Scientist: This site on a DUF1697 domain-containing protein from Actinomycetes is largely loops, mixing exposed backbone with greasy, aromatic and charged side chains. How can a binder cover the greasy parts while satisfying the polar ones?

The target is: MSTWIVFLRAVNVGARTYPMAELRDLLTKEGYGDVETHIQTGNVRLTSPMRSRAKVEGALEALFEADRRFPVVTMAFTPRELTQVAHDATGLAEASPAAYGQYVSLLKSAPSAAERERVEALSREGERILVRNRAVHFQFDVPYHAAKISNAAIEKVLGPATNRNVKVIHALAEKWG

The starting 72-residue minibinder is: MKKTLKELAKEYGFDNPEDFVAKMYSMMGYKVPKDVIEYAKKHSEDFKEFVKANKDKKIFKDVFGLLFGDYL

This is the structural model for those sequences.
Amino acid sequence: MSTWIVFLRAVNVGARTYPMAELRDLLTKEGYGDVETHIQTGNVRLTSPMRSRAKVEGALEALFEADRRFPVVTMAFTPRELTQVAHDATGLAEASPAAYGQYVSLLKSAPSAAERERVEALSREGERILVRNRAVHFQFDVPYHAAKISNAAIEKVLGPATNRNVKVIHALAEKWG
Amino acid sequence: MKKTLKELAKEYGFDNPEDFVAKMYSMMGYKVPKDVIEYAKKHSEDFKEFVKANKDKKIFKDVFGLLFGDYL
Repeated sequence: MSTWIVFLRAVNVGARTYPMAELRDLLTKEGYGDVETHIQTGNVRLTSPMRSRAKVEGALEALFEADRRFPVVTMAFTPRELTQVAHDATGLAEASPAAYGQYVSLLKSAPSAAERERVEALSREGERILVRNRAVHFQFDVPYHAAKISNAAIEKVLGPATNRNVKVIHALAEKWG
Repeated sequence: MKKTLKELAKEYGFDNPEDFVAKMYSMMGYKVPKDVIEYAKKHSEDFKEFVKANKDKKIFKDVFGLLFGDYL
């Protein structure tokens, strides 16, 4: 049995409703073990005999779309990978403190060198963008509501990504890492 | 809802409720309107008043439907 930390993209906004109790029940009924969610943005811990990230993501995406009738892009991380994301976020904060916050976009695959260069070039005064493995880190020296760069900007280069406040990443790494 | 906007924002990692609100708009691909920002600051301790002030604004319900559905 392998533990997976699973991130659902863009649920519980607009018409894309997925109540966390219904999500937990569906996963349990499907045979996933140790199902737990954290807040409403689709952060899930589960166990499965599947050892392939791509198979876990594909199976969950098929299950969710059959249940909700809309696609739910899903990113799966091992506890070790989640701990690495949190560790990288800490290192970036120590190297260059972000007065107005830090955010992480989680990816299905690591960007190519060319993609990383293009994404990091989106950085602007007060808004730093840094790629580490399967994560894009945002550091802000302006309040988020005044920032011009968002998850949507990096998705134009990389394809689907799902964004979280770094404090959520740290909380998840502590409880599920 | 039992939580204030300020408390909900904190749960999602935001010290400032207006940044949490801006993030919710951004998830839908929208820039948060300035007056919604001001209402988030003004009504951070009063969920119903924040919703009342904004419920008729374009896209507000689309952005906040799940979190504020009981008040819309």

Colleague: The structures and outcomes are all computed, with a prediction rather than an assay behind each verdict. Every step is compared with the parent sequence, the best design up to that point.

Scientist: Could D19W with A22E give the binder a tighter hold on the target?

Colleague: No, a far looser predicted hold. In the binder's second helix, D19 hydrogen-bonds to the backbone of target Y144 and H145 and to the H145 side chain, while binder A22 rests against H145. The variant has no reliable placement. Tryptophan cannot accept hydrogen bonds as aspartate does, but either replacement could be responsible.

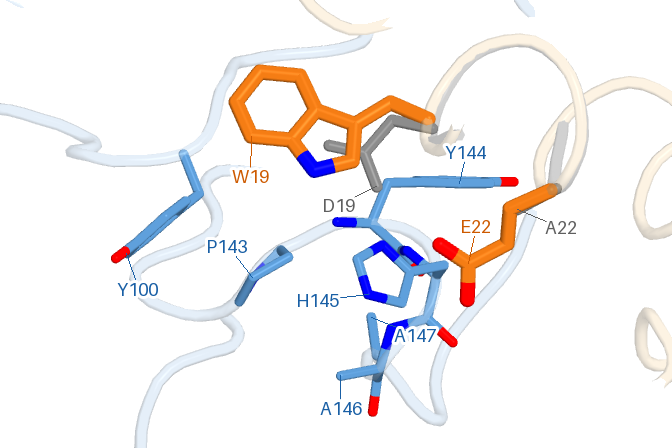
D19W and A22E overlaid on the parent pose near target P143, Y144 and H145, with old side chains gray, new ones orange and target residues blue. Each close-up shows one of several predicted models, with close polar atoms joined by dashes; the text counts only contacts that most of the models share.

Scientist: What is the expected affinity change for K31T?

Colleague: A large predicted decrease. K31, in a binder loop, only grazes target H145, and the variant cannot be placed with confidence. So slight a contact does not explain the loss.

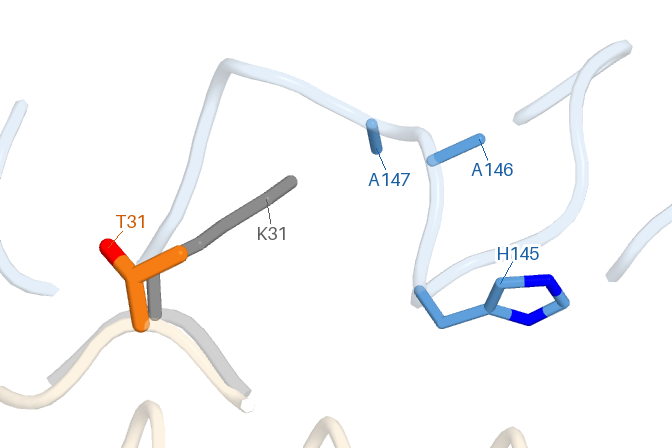
K31T overlaid on the parent pose near target H145, A146 and A147.

Scientist: Is binding enhanced by A22S?

Colleague: No, predicted binding is greatly diminished. The binder's A22 rests against target H145, and with serine no dependable arrangement emerges. A small nonpolar group may fit best here, or serine may weaken the helix.

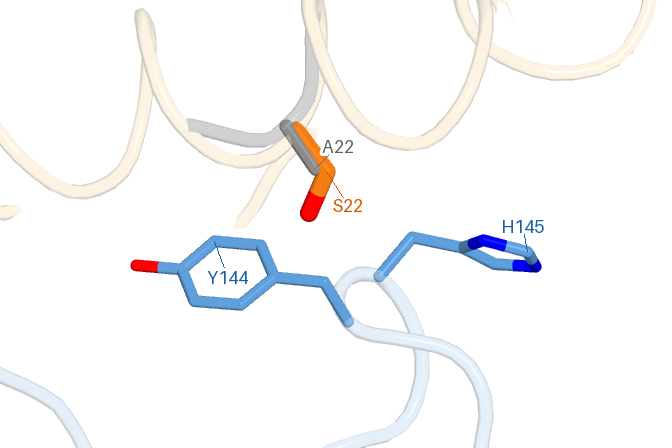
A22S overlaid on the parent pose beside target Y144 and H145.

Scientist: Could Y12L with M28Y tighten the hold?

Colleague: No, the modelled hold is looser. Y12, in the binder's first helix, lies against target I39, Q40 and T41 and hydrogen-bonds to the Q40 backbone. M28, in its second, covers target V13 and G14. The variant's placement is uncertain, and the lost hydroxyl cannot be separated from the added bulk at 28.

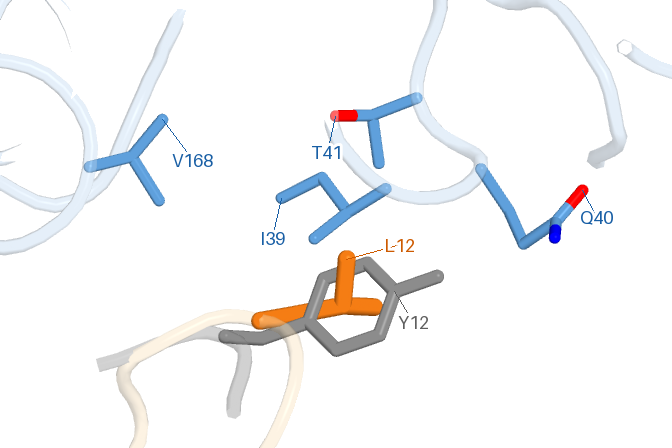
Y12L beside target I39, Q40 and T41.

Scientist: What affinity change is expected for D70K?

Colleague: A large predicted increase, so K70 joins the parent sequence. Neither residue, in the binder's sixth helix, touches the target steadily here. Elsewhere, binder E11 and Y12 leave target I39, E11 gains a backbone hydrogen bond with target Q40, and Y12 switches its bond to the backbone of target N12. The charge reversal may act indirectly.

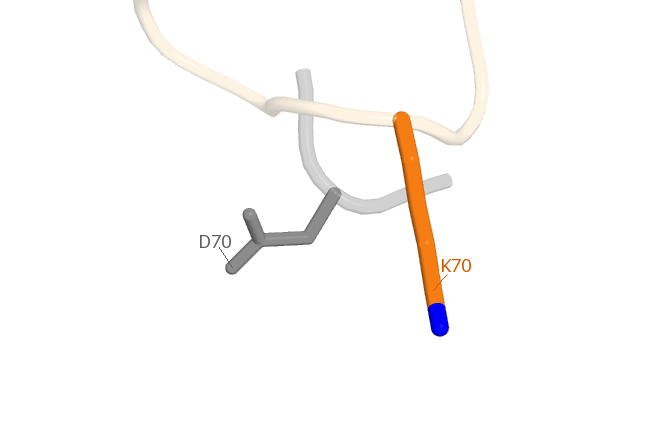
D70K, with the old binder overlaid on the new pose and no target residue near enough to draw.

Scientist: Does L66K enhance binding?

Colleague: No, predicted binding is essentially unaltered, and leucine stays. Both residues, in the binder's sixth helix, lean on target A15, so lysine's hydrocarbon stem may stand in for leucine.

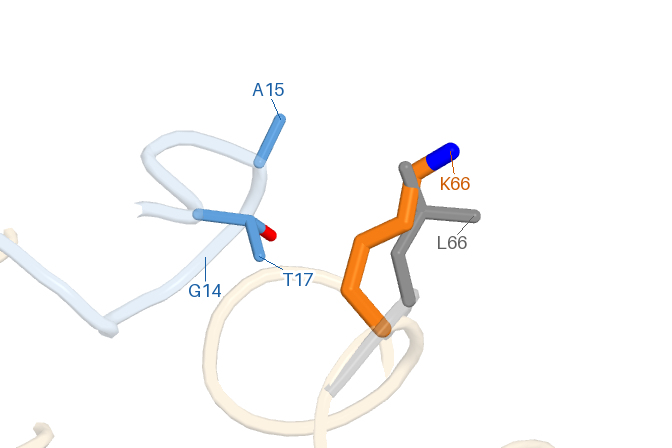
L66K beside target G14, A15 and T17.

Scientist: Could L67I give a tighter hold?

Colleague: No, the computed hold stays similar. Binder L67 skims target N12 and G14, whereas isoleucine settles against target N12 and V13, and binder D15 adds contact with target K167. The extra packing brings no evident benefit, and the replacement is not carried forward.

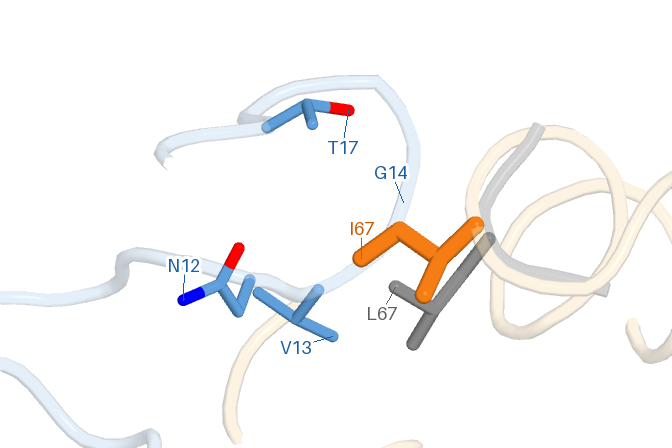
L67I beside target N12, V13 and G14.

Scientist: What is the expected affinity change for Y12L with D15T?

Colleague: A large computed decrease. Leucine touches target I39 but gives up tyrosine's contacts with target N12, Q40 and T41. In the following binder loop, D15 forms a salt bridge with target K167, which neutral threonine hardly reaches. Both lost polar interactions could matter.

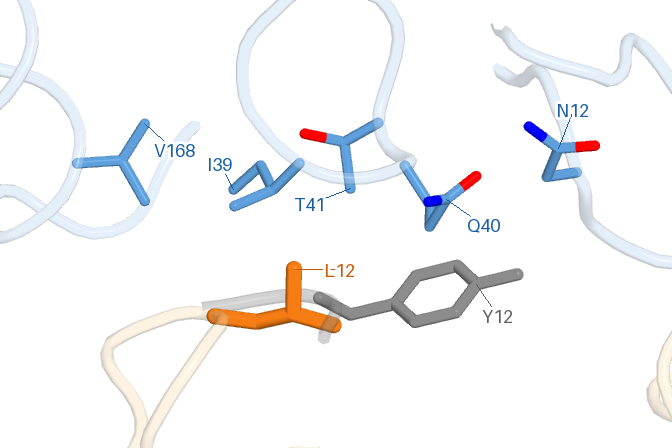
Y12L among target N12, I39, Q40 and T41.

Scientist: Is binding enhanced by D19W alone?

Colleague: No, it is greatly diminished in the prediction. Tryptophan spreads over target Y100, Y103, P143 and Y144, but the hydrogen bonds to target H145 vanish and the binder shifts. Broader contact apparently cannot replace a well-placed carboxylate.

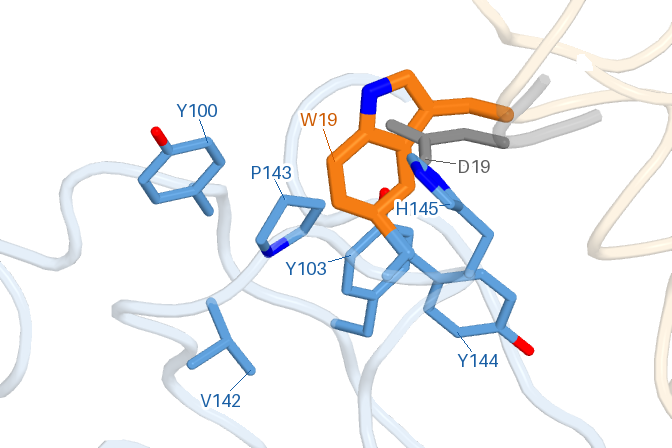
D19W among target Y100, Y103, P143, Y144 and H145.

Scientist: Could D19S tighten the hold?

Colleague: No, the predicted hold is looser, though less so than with tryptophan. Serine still touches target Y144 but loses the bonds to target H145, and binder V63 loses its backbone bond with target G14. Since small and large replacements both suffer, aspartate's hydrogen bonding is probably what counts.

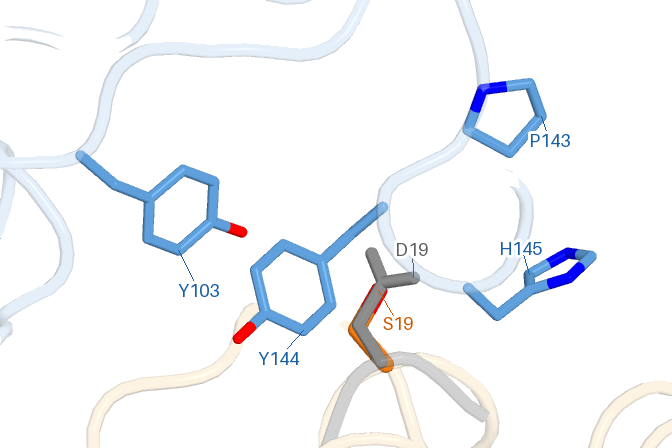
D19S beside target P143, Y144 and H145.

Scientist: How is affinity expected to change with E18H?

Colleague: A large decrease is predicted. E18, in the binder's second helix, lies against target H145, while the variant finds no convincing position. An acid may suit that histidine better than a second imidazole does.

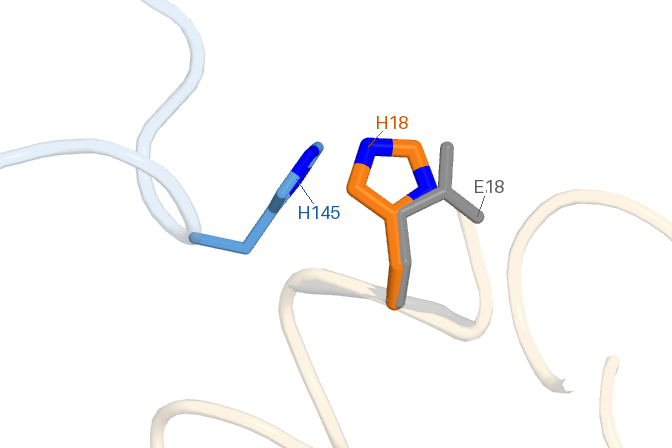
E18H overlaid on the parent pose beside target H145.

Scientist: Does V32Y enhance binding?

Colleague: No, modelled binding is greatly diminished. V32, in a binder loop, only brushes target H145. Tyrosine presses against it and hydrogen-bonds to the backbone of target A147. These added contacts leave the loss unexplained.

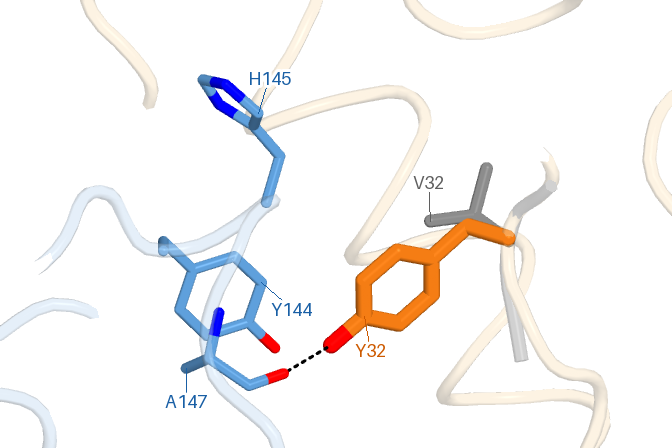
V32Y near target Y144, H145 and A147.

Scientist: Could M27R give a tighter hold?

Colleague: No, a far looser predicted hold. M27, in the binder's second helix, covers target A10 and V13, and the variant has no trustworthy placement. That nonpolar patch probably offers little compensation for burying a charge.

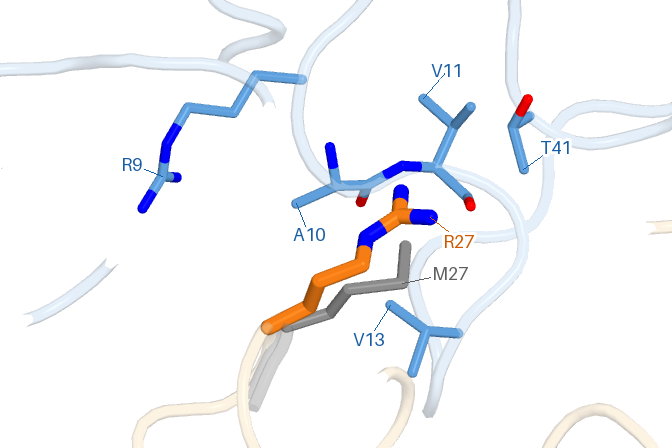
M27R overlaid on the parent pose near target R9, A10 and V13.

Scientist: What is the expected affinity change for Y12E with L67S?

Colleague: A predicted increase, and both enter the parent sequence. Binder E12 trades tyrosine's bond to target N12 for one to target T41, and touches target I39. Where leucine makes only glancing contact, binder S67 nestles against target N12 and V13 and hydrogen-bonds to target T17 and the backbone of V13 and G14. A small hydroxyl plausibly suits this exposed loop, but neither replacement can be credited alone.

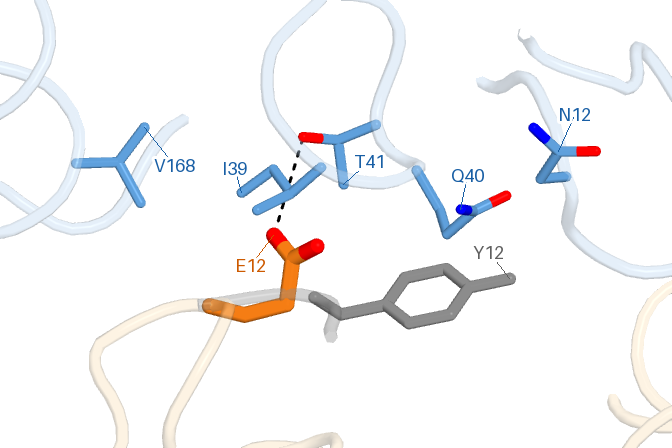
Y12E among target N12, I39, Q40 and T41.

Scientist: Is binding enhanced by S26L?

Colleague: No, predicted binding is essentially unaltered, so serine stays. In the binder's second helix, leucine turns faint contacts with target Y144 and S150 into firm ones. Losses elsewhere, including binder D19's bond to the target Y144 backbone, may offset that.

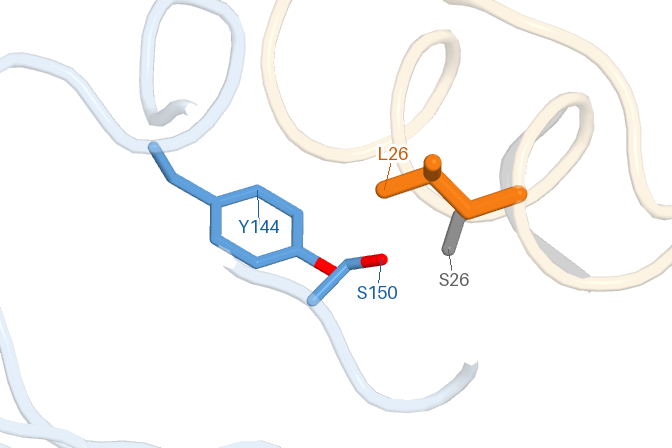
S26L beside target Y144 and S150.

Scientist: Could L66K give the current parent sequence a tighter hold?

Colleague: Yes, a tighter predicted hold, and K66 is kept. Leucine rests on target A15, whereas lysine lightly brushes target G14, A15 and T17, which does not explain the gain. The same replacement is neutral before Y12E and L67S, so its effect seems to depend on context, perhaps on neighbouring binder S67.

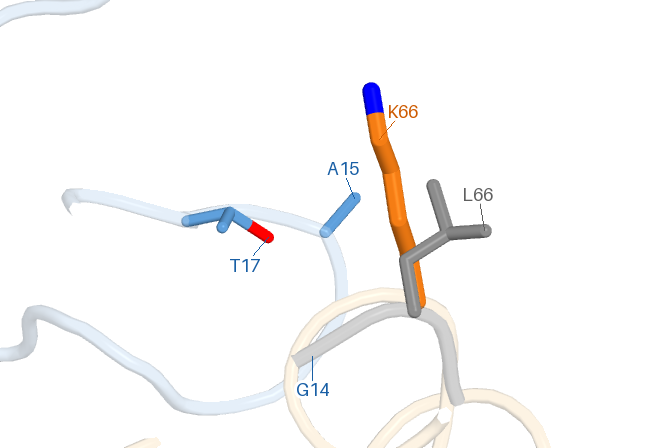
L66K near target G14, A15 and T17.

Scientist: Which design comes out best overall?

Colleague: It carries Y12E, L66K, L67S and D70K, and is predicted to bind far better than the start. Its sequence is: MKKTLKELAKEEGFDNPEDFVAKMYSMMGYKVPKDVIEYAKKHSEDFKEFVKANKDKKIFKDVFGKSFGKYL

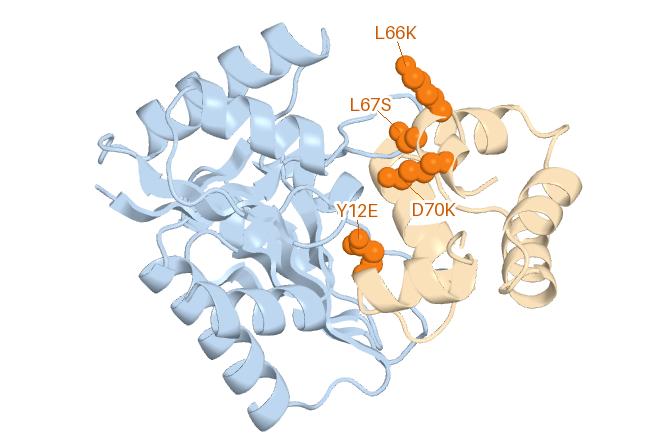
The final complex, with the target pale blue, the binder pale orange and side chains that differ from the start as orange spheres.

Scientist: What does this target want from a binder?

Colleague: The predictions favor aspartate at binder position 19, hydrogen-bonding to target Y144 and H145, flanked by glutamate at 18 and a small alanine at 22. They favor nonpolar methionine at 27 over target A10 and V13 and, less certainly, methionine at 28 and an acid at 15 facing target K167. Glutamate at 12 and serine at 67 are favored as a pair, bonding to target T41 and the loop around target G14. Lysines suit binder positions 66 and 70, with K70 reaching target Q40 in the final model. The predictions argue against tryptophan or serine at 19, histidine at 18, serine at 22, arginine at 27, and threonine at 31 or tyrosine at 32, even where a replacement adds contact.